The site on elongation factor P from Erythrobacteraceae poses a mixed chemical problem. Exposed isoleucine and proline side chains lie close to acidic and basic residues, so an antibody has to cover nonpolar surface while giving the neighbouring charges suitable partners.

Target sequence: MTRSLSFAALLGAISSTAFAQGPIDTVLRGPYVCELPGDAAGRAGIPQPDRSFTIESSSRYTAPQGAGTYLRRGVRLDMTSGPRKGEAYLVVRPGFLRERQADGTPGRLRCVLQS

Starting antibody Fv: VH: QVQLQQSDAELVKPGASVKISCKASGYVSSSSPFHWVKQKPEQGLEWIGYIGPLNGYTKYNEKFKGKATLTADKSSSTAYMQLNSLTSEDSAVYFCKMGSQIYWGQGTTLTVSS VL: DIVMTQSQKFMSTSLGNRVSVTCKASQNINKLLAWFQQKPGQSPKTLIYSASNRYSGVPDRFTGSGSGTDFTLTINNVQSEDLAEYFCQQLTSLPLTFGGGTKLEIK

Backbone model:
């Protein structure tokens, strides 16, 4: 009985560890300006103002389109409500985000905190 | 490079409805919104609204609420704008744009004539 | 709504001259302003983003300046192909409003 429960608990733990793939965390607060890559001549990126957003306290964001919530697990940032719901990012380093594509790889859009 | 291809010019009668399409090709973030702009001949540009193709969220300029309806099909990277209850004041060139201010469609001329 | 004003509807100049197109915002928009060029029968093309950054392929004779409420597009060494209408647009808040346009004529 305990051995069967231990086996089921291990399967349950495997499910739990799949959800614990990184700590729940926050994103540095402030305005993030999003850009596509610039020219090879070293020009600054090409701004995407309609993709920009501000990270707020209490796991909220604001954007020109309205407000919502986010969830960060490890390096993965997901917009969970509001006008940007479903958008996905990678936290490359504090204050530096890249769009996360459906296959989990980085997209070309980058969003940088403006202090 | 992103290209925005809009549907052909339309000639319609007052009171009708029209649906203009805008298809994006090239590198496009699946979450990039489409914006729509109206230009009357020899006049300024007016922002109509936007739609997020990922979640269908829309925001309209108050002036165009009830006139325009924005929809999108994320699987084909295509946005649509329906204009209802057409009058001669709706005769204009309509542009879609993406990347906010960077990529413009070629425009769709709408002529409302009795 | 933020009102964008281009006080000069028409400007006339000669080849090789310098011309300045102005745009005034009704409130502070920082540097979130773009300039577009529209030649007759064509869609607008982006010249300047973020008030002062030239878009890829734009000749360096086009420069943008300003922040806050007062912005200027300067065209140095005007060429015949610069015959166009020039618009500004603010990108800080919805609705994303445009200036009324300035038509540049070449004598």
């Amino acid at each position: 009985m305990t051995r069967s429960l231990s086996f089921a608990a291990l399967l349950g733990a495997i499910s739990s560890t799949a959800f614990a793939q990184g700590p729940i965390d926050t994103v540095l607060r402030g305005p993030y300006v999003c850009e596509l890559p610039g020219d090879a001549a070293g020009r600054a990126g090409i701004p995407q103002p309609d993709r920009s957003f501000t990270i707020e306290s209490s796991s909220r964001y604001t954007a020109p389109q309205g407000a919502g919530t986010y969830l960060r697990r490890g390096v993965r940032l997901d917009m969970t409500s509001g006008p940007r719901k479903g958008e996905a990012y990678l936290v490359v380093r504090p204050g530096f985000l890249r769009e996360r594509q459906a296959d989990g790889t980085p997209g070309r859009l980058r969003c940088v905190l403006q202090s | 490079q992103v290209q925005l291809q809009q549907s052909d010019a339309e000639l319609v009668k007052p009171g009708a409805s029209v649906k203009i399409s805008c298809k994006a090709s090239g590198y496009v973030s699946s979450s990039s919104p489409f914006h729509w702009v109206k230009q009357k001949p020899e006049q300024g540009l007016e922002w109509i609204g936007y739609i997020g193709p990922l979640n269908g969220y829309t925001k309209y300029n108050e002036k165009f609420k009830g006139k325009a309806t924005l929809t999108a099909d994320k699987s084909s990277s295509t946005a649509y704008m329906q204009l209802n209850s057409l009058t001669s004041e709706d005769s204009a060139v309509y542009f879609c744009k993406m990347g906010s201010q960077i990529y413009w469609g070629q425009g769709t001329t709408l002529t409302v004539s009795s | 709504d933020i009102v964008m004003t281009q006080s000069q509807k028409f400007m006339s100049t000669s080849l090789g001259n310098r011309v300045s197109v102005t745009c005034k915002a009704s409130q502070n928009i920082n540097k979130l302003l773009a300039w577009f060029q529209q030649k007759p029968g064509q869609s607008p093309k982006t010249l300047i983003y973020s008030a002062s950054n030239r878009y890829s392929g734009v000749p360096d004779r086009f420069t943008g300046s300003g922040s806050g409420t007062d912005f200027t597009l300067t065209i140095n060494n005007v060429q015949s192909e610069d015959l166009a209408e020039y618009f500004c647009q603010q990108l800080t808040s919805l609705p994303l409003t445009f200036g009324g346009g300035t038509k540049l004529e070449i004598k």

HC and LC denote the binder's heavy and light chains, each numbered sequentially, and residues without a chain label belong to the target. All structures and binding outcomes here are computed predictions, untested by experiment.

In the starting model, HC I102, LC Y49 and LC Y55 cover I46, while HC H35 and HC S100 hydrogen-bond to D50. Serines in CDR-H1 meet R51 and E99, and CDR-H2 lies along Q65 and the stretch from P83 to G86. This design is the first lead.

## Candidate 1: HC 101

The HC Q101W change seems to help predicted binding. In CDR-H3, the glutamine only grazes P47 and P49, whereas the tryptophan rests against both and hydrogen-bonds to the P47 backbone. HC G99 also gains a backbone hydrogen bond to Q48. The indole probably suits this spot because it offers the prolines a flat face while still carrying a donor. This becomes the current lead.

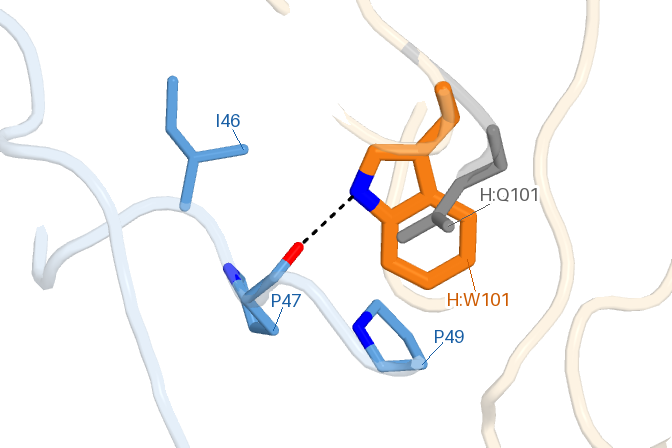
HC Q101W beside I46, P47 and P49, with the old side chain gray, the new one orange and the target's residues blue. Here and below, any dashes link polar atoms that lie close in one sampled model; a bond that most other predictions lack is treated as absent in the text.

## Candidate 2: HC 102

For HC I102L, the prediction is much weaker binding than the current lead. The isoleucine sits against I46, but with leucine the complex cannot be placed reliably. The two side chains differ only in branching, and the contacts do not explain so large an effect. The replacement is dropped.

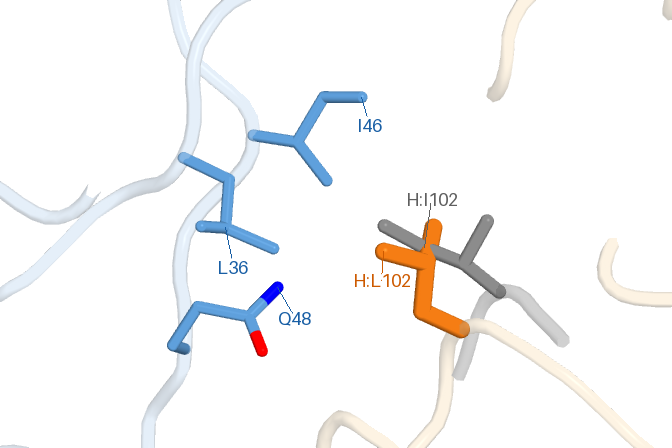
HC I102L with target L36, I46 and Q48.

## Candidate 3: HC 57

Under HC Y57T, modelled binding is far worse. The CDR-H2 tyrosine spans two target loops, hydrogen-bonding to the Q65 backbone and leaning on P83. Threonine is much shorter, but without a dependable model of this complex its contacts are unknown. The current lead stands.

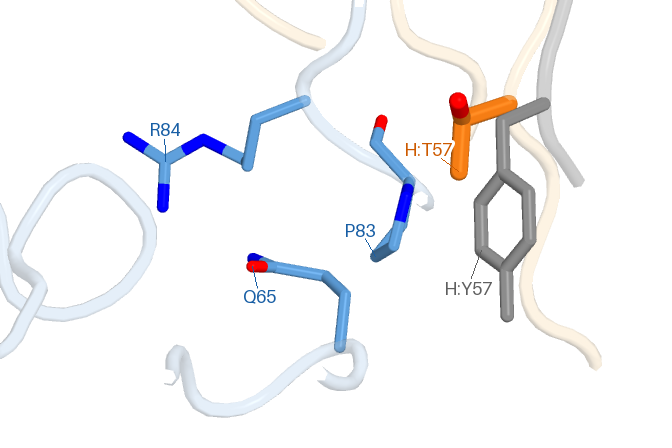
HC Y57T laid onto the earlier design's pose, near Q65, P83 and R84.

## Candidate 4: CDR-H1 and the light chain

The short version for HC S30T/S32D with LC S52T/L94Y: binding is predicted to be much better. HC D32 forms a salt bridge with R51, which the serine only brushes in the current lead. In CDR-L3, LC Y94 hydrogen-bonds to D50 and Q65 and lies against P64 and Q65, where the leucine has no lasting contact. Neither new threonine engages the target steadily, and HC S30's faint contact with E99 goes.

Elsewhere, HC P33, HC H35 and HC S100 add contacts with D50, while HC S31 loses its hydrogen bonds to R51 and E99. Charge pairing and added coverage are both plausible contributors, but the result belongs to the set. All four replacements carry forward.

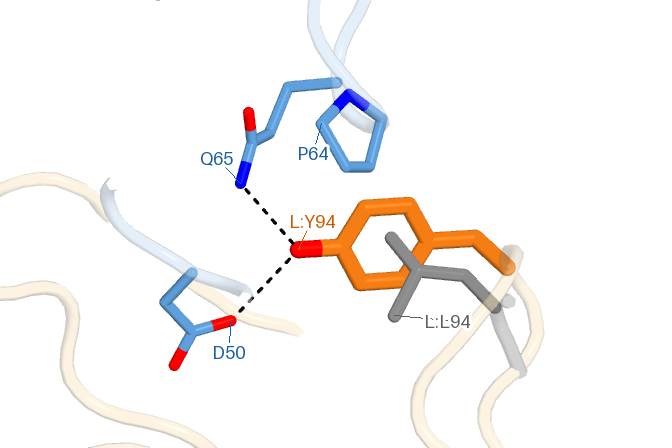
LC L94Y with target D50, P64 and Q65.

## Candidate 5: HC 57

The HC Y57T change, made on this new lead, appears to hurt predicted binding badly. The tyrosine here only rests on P83, and threonine keeps that contact while adding a hydrogen bond to the P83 backbone. However, HC Y27 loses its bond to the R108 backbone, HC H35 no longer nestles against D50, and HC S100 loses its bond to the D50 backbone. These distant losses may outweigh the local gain, and the tyrosine stays.

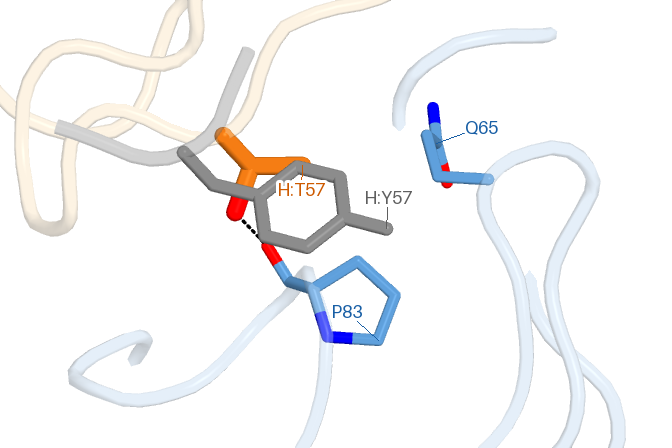
HC Y57T with target Q65 and P83.

## Candidate 6: CDR-H1, CDR-H3 and CDR-L3

For HC D32S/P33Y/W101Q with LC Y94L, the computed result is a steep decline, with no trustworthy placement on the target. Three replacements restore starting residues, removing the side chains that pair with R51, cover P47 and P49, and reach D50, P64 and Q65. The fourth puts a bulky ring where HC P33 meets D50. Their effects cannot be separated, and none is kept.

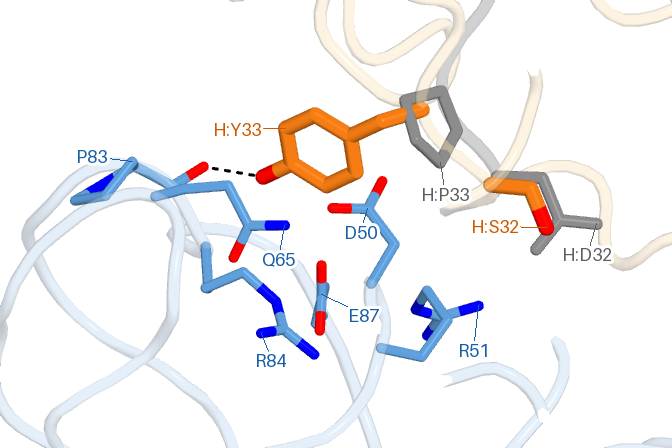
HC P33Y/D32S near target residues including D50, R51 and E87.

## Candidate 7: CDR-H2, CDR-H3 and the LC framework

Under HC L54P/G99K/I102D with LC Y49S, expected binding is far worse, and the binding mode is unresolved. In the current lead, HC L54 covers G86 and E87, the HC G99 backbone bonds to Q48, HC I102 meets I46, and LC Y49 lies over I46 and P47. The set strips nonpolar cover from I46, adds charges to CDR-H3 and restricts the CDR-H2 backbone. Any of these could matter, and the lead is unchanged.

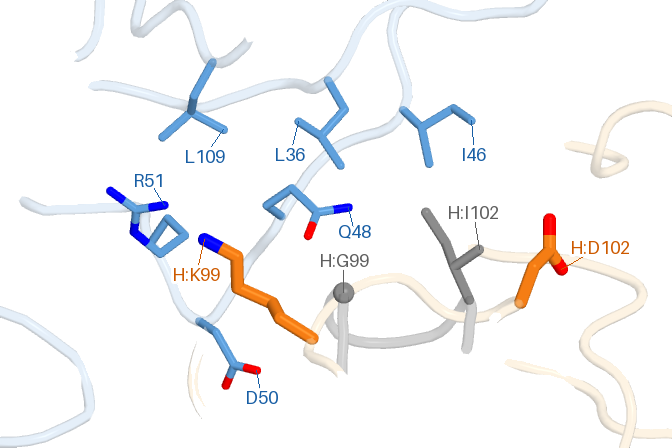
HC G99K/I102D laid onto the earlier design's pose, near I46, Q48 and D50.

## Candidate 8: CDR-H2, CDR-H3 and CDR-L3

In short, HC G52I/Y57T/I102L with LC L91V is predicted to bind better. HC I52 reaches lightly toward Q65 and P83, where glycine has no stable contact. HC T57 retains the tyrosine's contact with P83 and adds a backbone hydrogen bond to it. HC L102 and LC V91 preserve their predecessors' contacts with I46 and P49, respectively, and HC S100 now also meets P49.

Both HC Y57T and HC I102L fare poorly alone on earlier leads, so their effects appear to depend on context. HC I52 may fill space left by the tyrosine, although no candidate tests this. The whole set becomes the current lead.

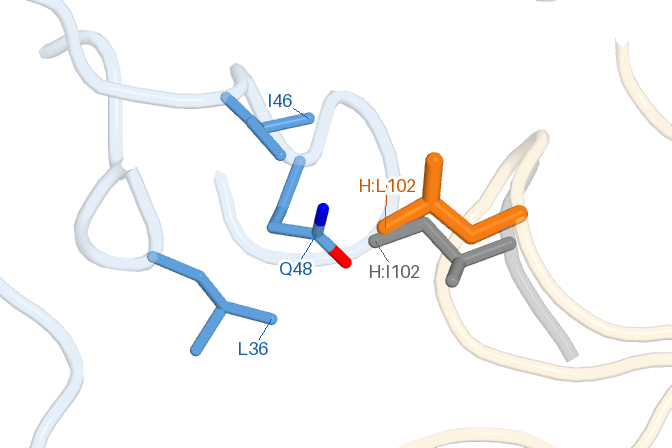
HC I102L with target L36, I46 and Q48.

## Candidate 9: HC 102

The HC L102D change seems to hurt greatly in the model. Leucine rests against I46, whereas aspartate makes no persistent target contact, and HC H35 also loses its close fit against D50. A short, charged side chain is probably a poor partner for this hydrocarbon surface. Leucine stays.

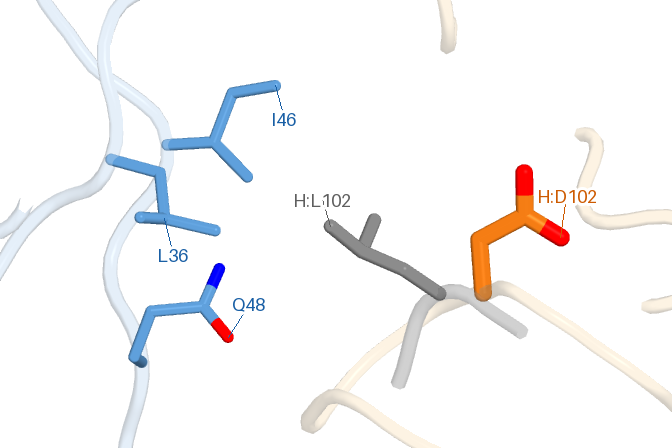
HC L102D with target L36, I46 and Q48.

## Candidate 10: LC 49

For LC Y49R, the prediction is a large loss against the current lead. Arginine still reaches I46 and P47 from this framework position, as tyrosine does, but HC W101 no longer lies against P47. A flexible, charged chain may support this cluster less well than an aromatic ring. The replacement is not kept.

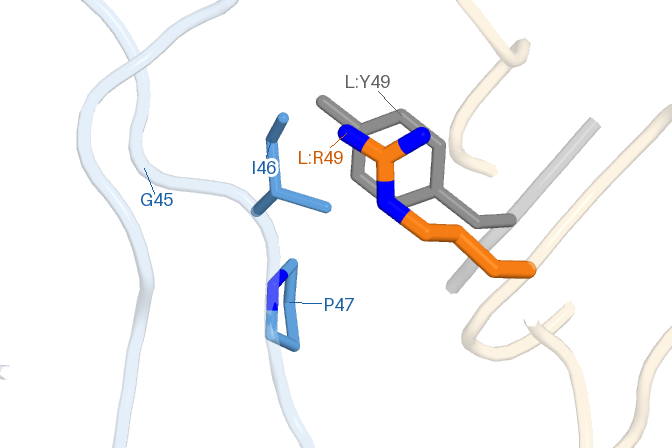
LC Y49R with target G45, I46 and P47.

## Candidate 11: CDR-H1, CDR-H2 and the LC framework

Under HC S31T/L54F/T57S with LC Y49D, predicted binding is much worse, and no reliable complex emerges. The set enlarges HC S31 beside E87 and HC L54 beside G86 and E87, and it trims HC T57 at P83. It also swaps the ring over I46 and P47 for a carboxylate. That swap is a plausible liability, but it is not isolated here. The current lead stands.

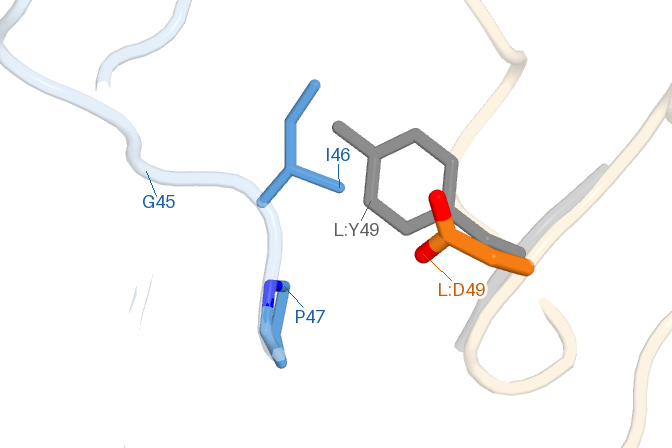
LC Y49D laid onto the earlier design's pose, near G45, I46 and P47.

## Candidate 12: CDR-H3 and the light chain

The short version for HC S100G with LC Y49I/S56G/V91K: likely far worse binding, with the docking left uncertain. HC S100 fits along Q48, P49 and D50 and bonds to the D50 backbone, while LC S56 only skims D39. Both lose their side chains. LC Y49 gives up its ring at I46 and P47, and lysine brings a charge to where LC V91 meets P49. No single cause can be assigned, and the set is dropped.

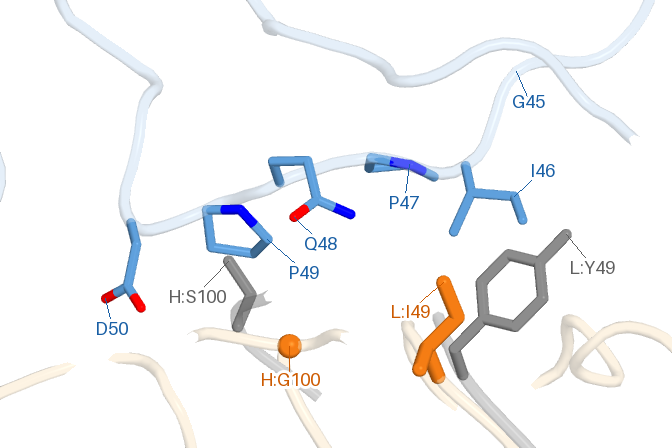
HC S100G and LC Y49I laid onto the earlier design's pose, along the target stretch from G45 to D50.

## Candidate 13: LC 49

The LC Y49E change appears to weaken predicted binding sharply. The tyrosine's cover of I46 and P47 gives way to a complex that cannot be modelled with confidence. Since arginine also fares badly here, the likely problem is losing the ring or introducing a charge of either sign. Tyrosine remains.

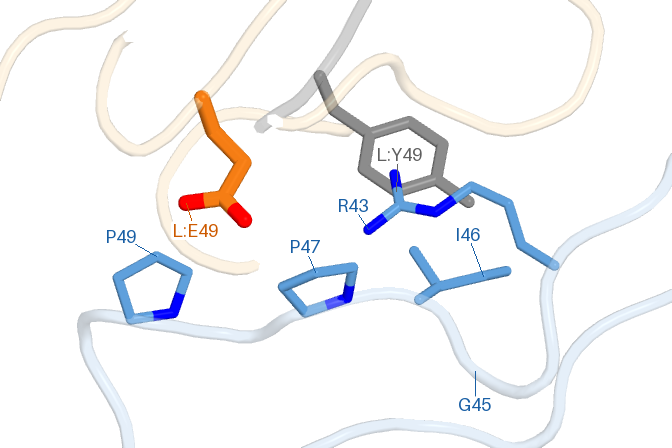
LC Y49E near target residues including R43, I46 and P47.

## Candidate 14: CDR-H1, CDR-H3 and CDR-L3

For HC H35K/G99H/L102K with LC V91H, the computed outcome is far weaker binding, without a credible binding mode. In the current lead, HC H35 fits against D50 and hydrogen-bonds to it, HC G99 sits just within reach of Q48, and HC L102 and LC V91 cover I46 and P49. Lysine could in principle pair with D50, but the set also adds bulk and polarity beside the nonpolar stretch. Individual effects are unknown, and nothing carries forward.

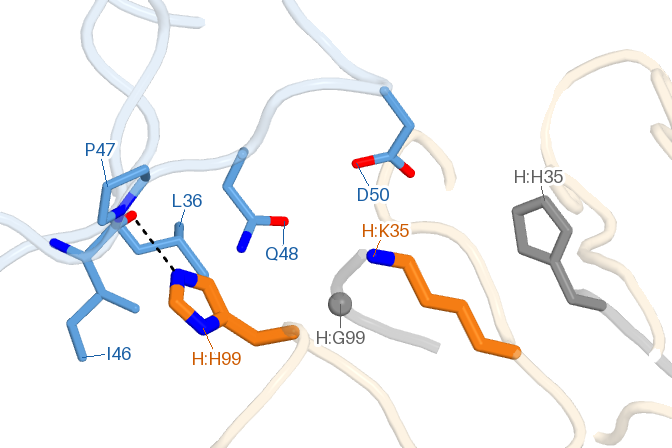
HC G99H/H35K near target residues including I46, Q48 and D50.

## Candidate 15: LC 94

Under LC Y94A, modelled binding is essentially unaffected. Alanine retains none of the tyrosine's hydrogen bonds to D50 and Q65 or its contacts with P64 and Q65. Those interactions therefore seem dispensable in this background, which cautions against crediting the tyrosine for the gain in candidate 4. With no clear advantage to alanine, the current lead stays.

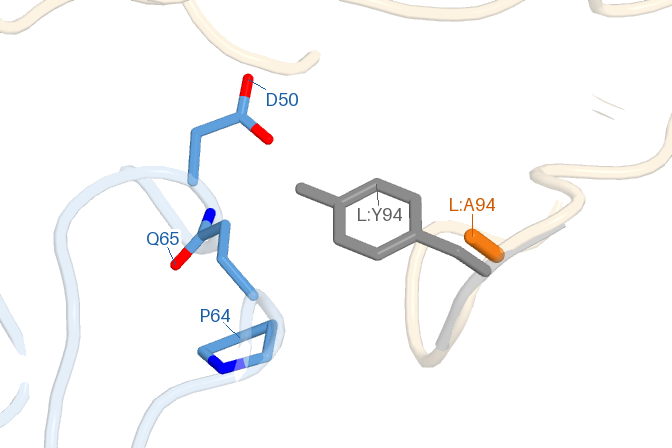
LC Y94A with target D50, P64 and Q65.

## The resulting design

The best design is candidate 8, which carries HC S30T/S32D/G52I/Y57T/Q101W/I102L and LC S52T/L91V/L94Y. It is predicted to bind far better than the start, through a confidently modelled interface.

Final sequence: VH: QVQLQQSDAELVKPGASVKISCKASGYVSTSDPFHWVKQKPEQGLEWIGYIIPLNGTTKYNEKFKGKATLTADKSSSTAYMQLNSLTSEDSAVYFCKMGSWLYWGQGTTLTVSS VL: DIVMTQSQKFMSTSLGNRVSVTCKASQNINKLLAWFQQKPGQSPKTLIYSATNRYSGVPDRFTGSGSGTDFTLTINNVQSEDLAEYFCQQVTSYPLTFGGGTKLEIK

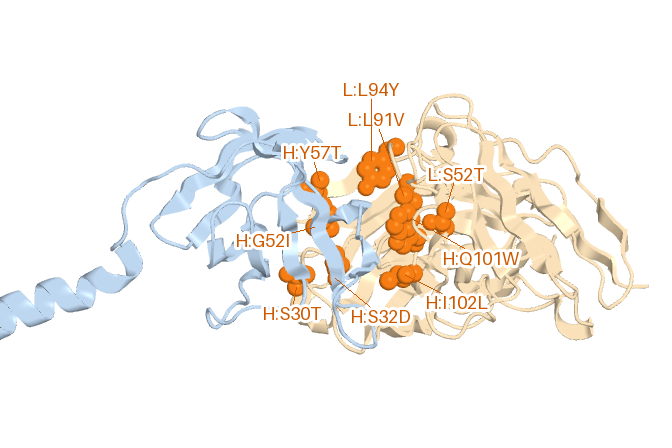
The whole final complex, with the target pale blue, the binder pale orange and side chains that differ from the start shown as orange spheres.

## What the target asks of a binder

The predictions favor uncharged, largely nonpolar cover over I46, P47 and P49. Single replacements support tryptophan at HC 101, tyrosine at LC 49 and an aliphatic residue at HC 102, where the choice between isoleucine and leucine depends on context. LC Y55 and LC V91 complete this cover.

Beside it, the best model gives D50 hydrogen bonds from HC H35 and HC S100 and pairs R51 with an acidic residue at HC 32. HC L54 covers G86 and E87, while HC N55 and HC T57 bond to the backbone of the P83 loop. These preferences are less certain, since none is shown to help alone, and HC T57 is favored only within the candidate 8 set. LC 94 accepts either tyrosine or alanine.

The predictions argue most clearly against either charge at LC 49 and against aspartate at HC 102. They also discourage local gains that come at the cost of contacts elsewhere, particularly around D50.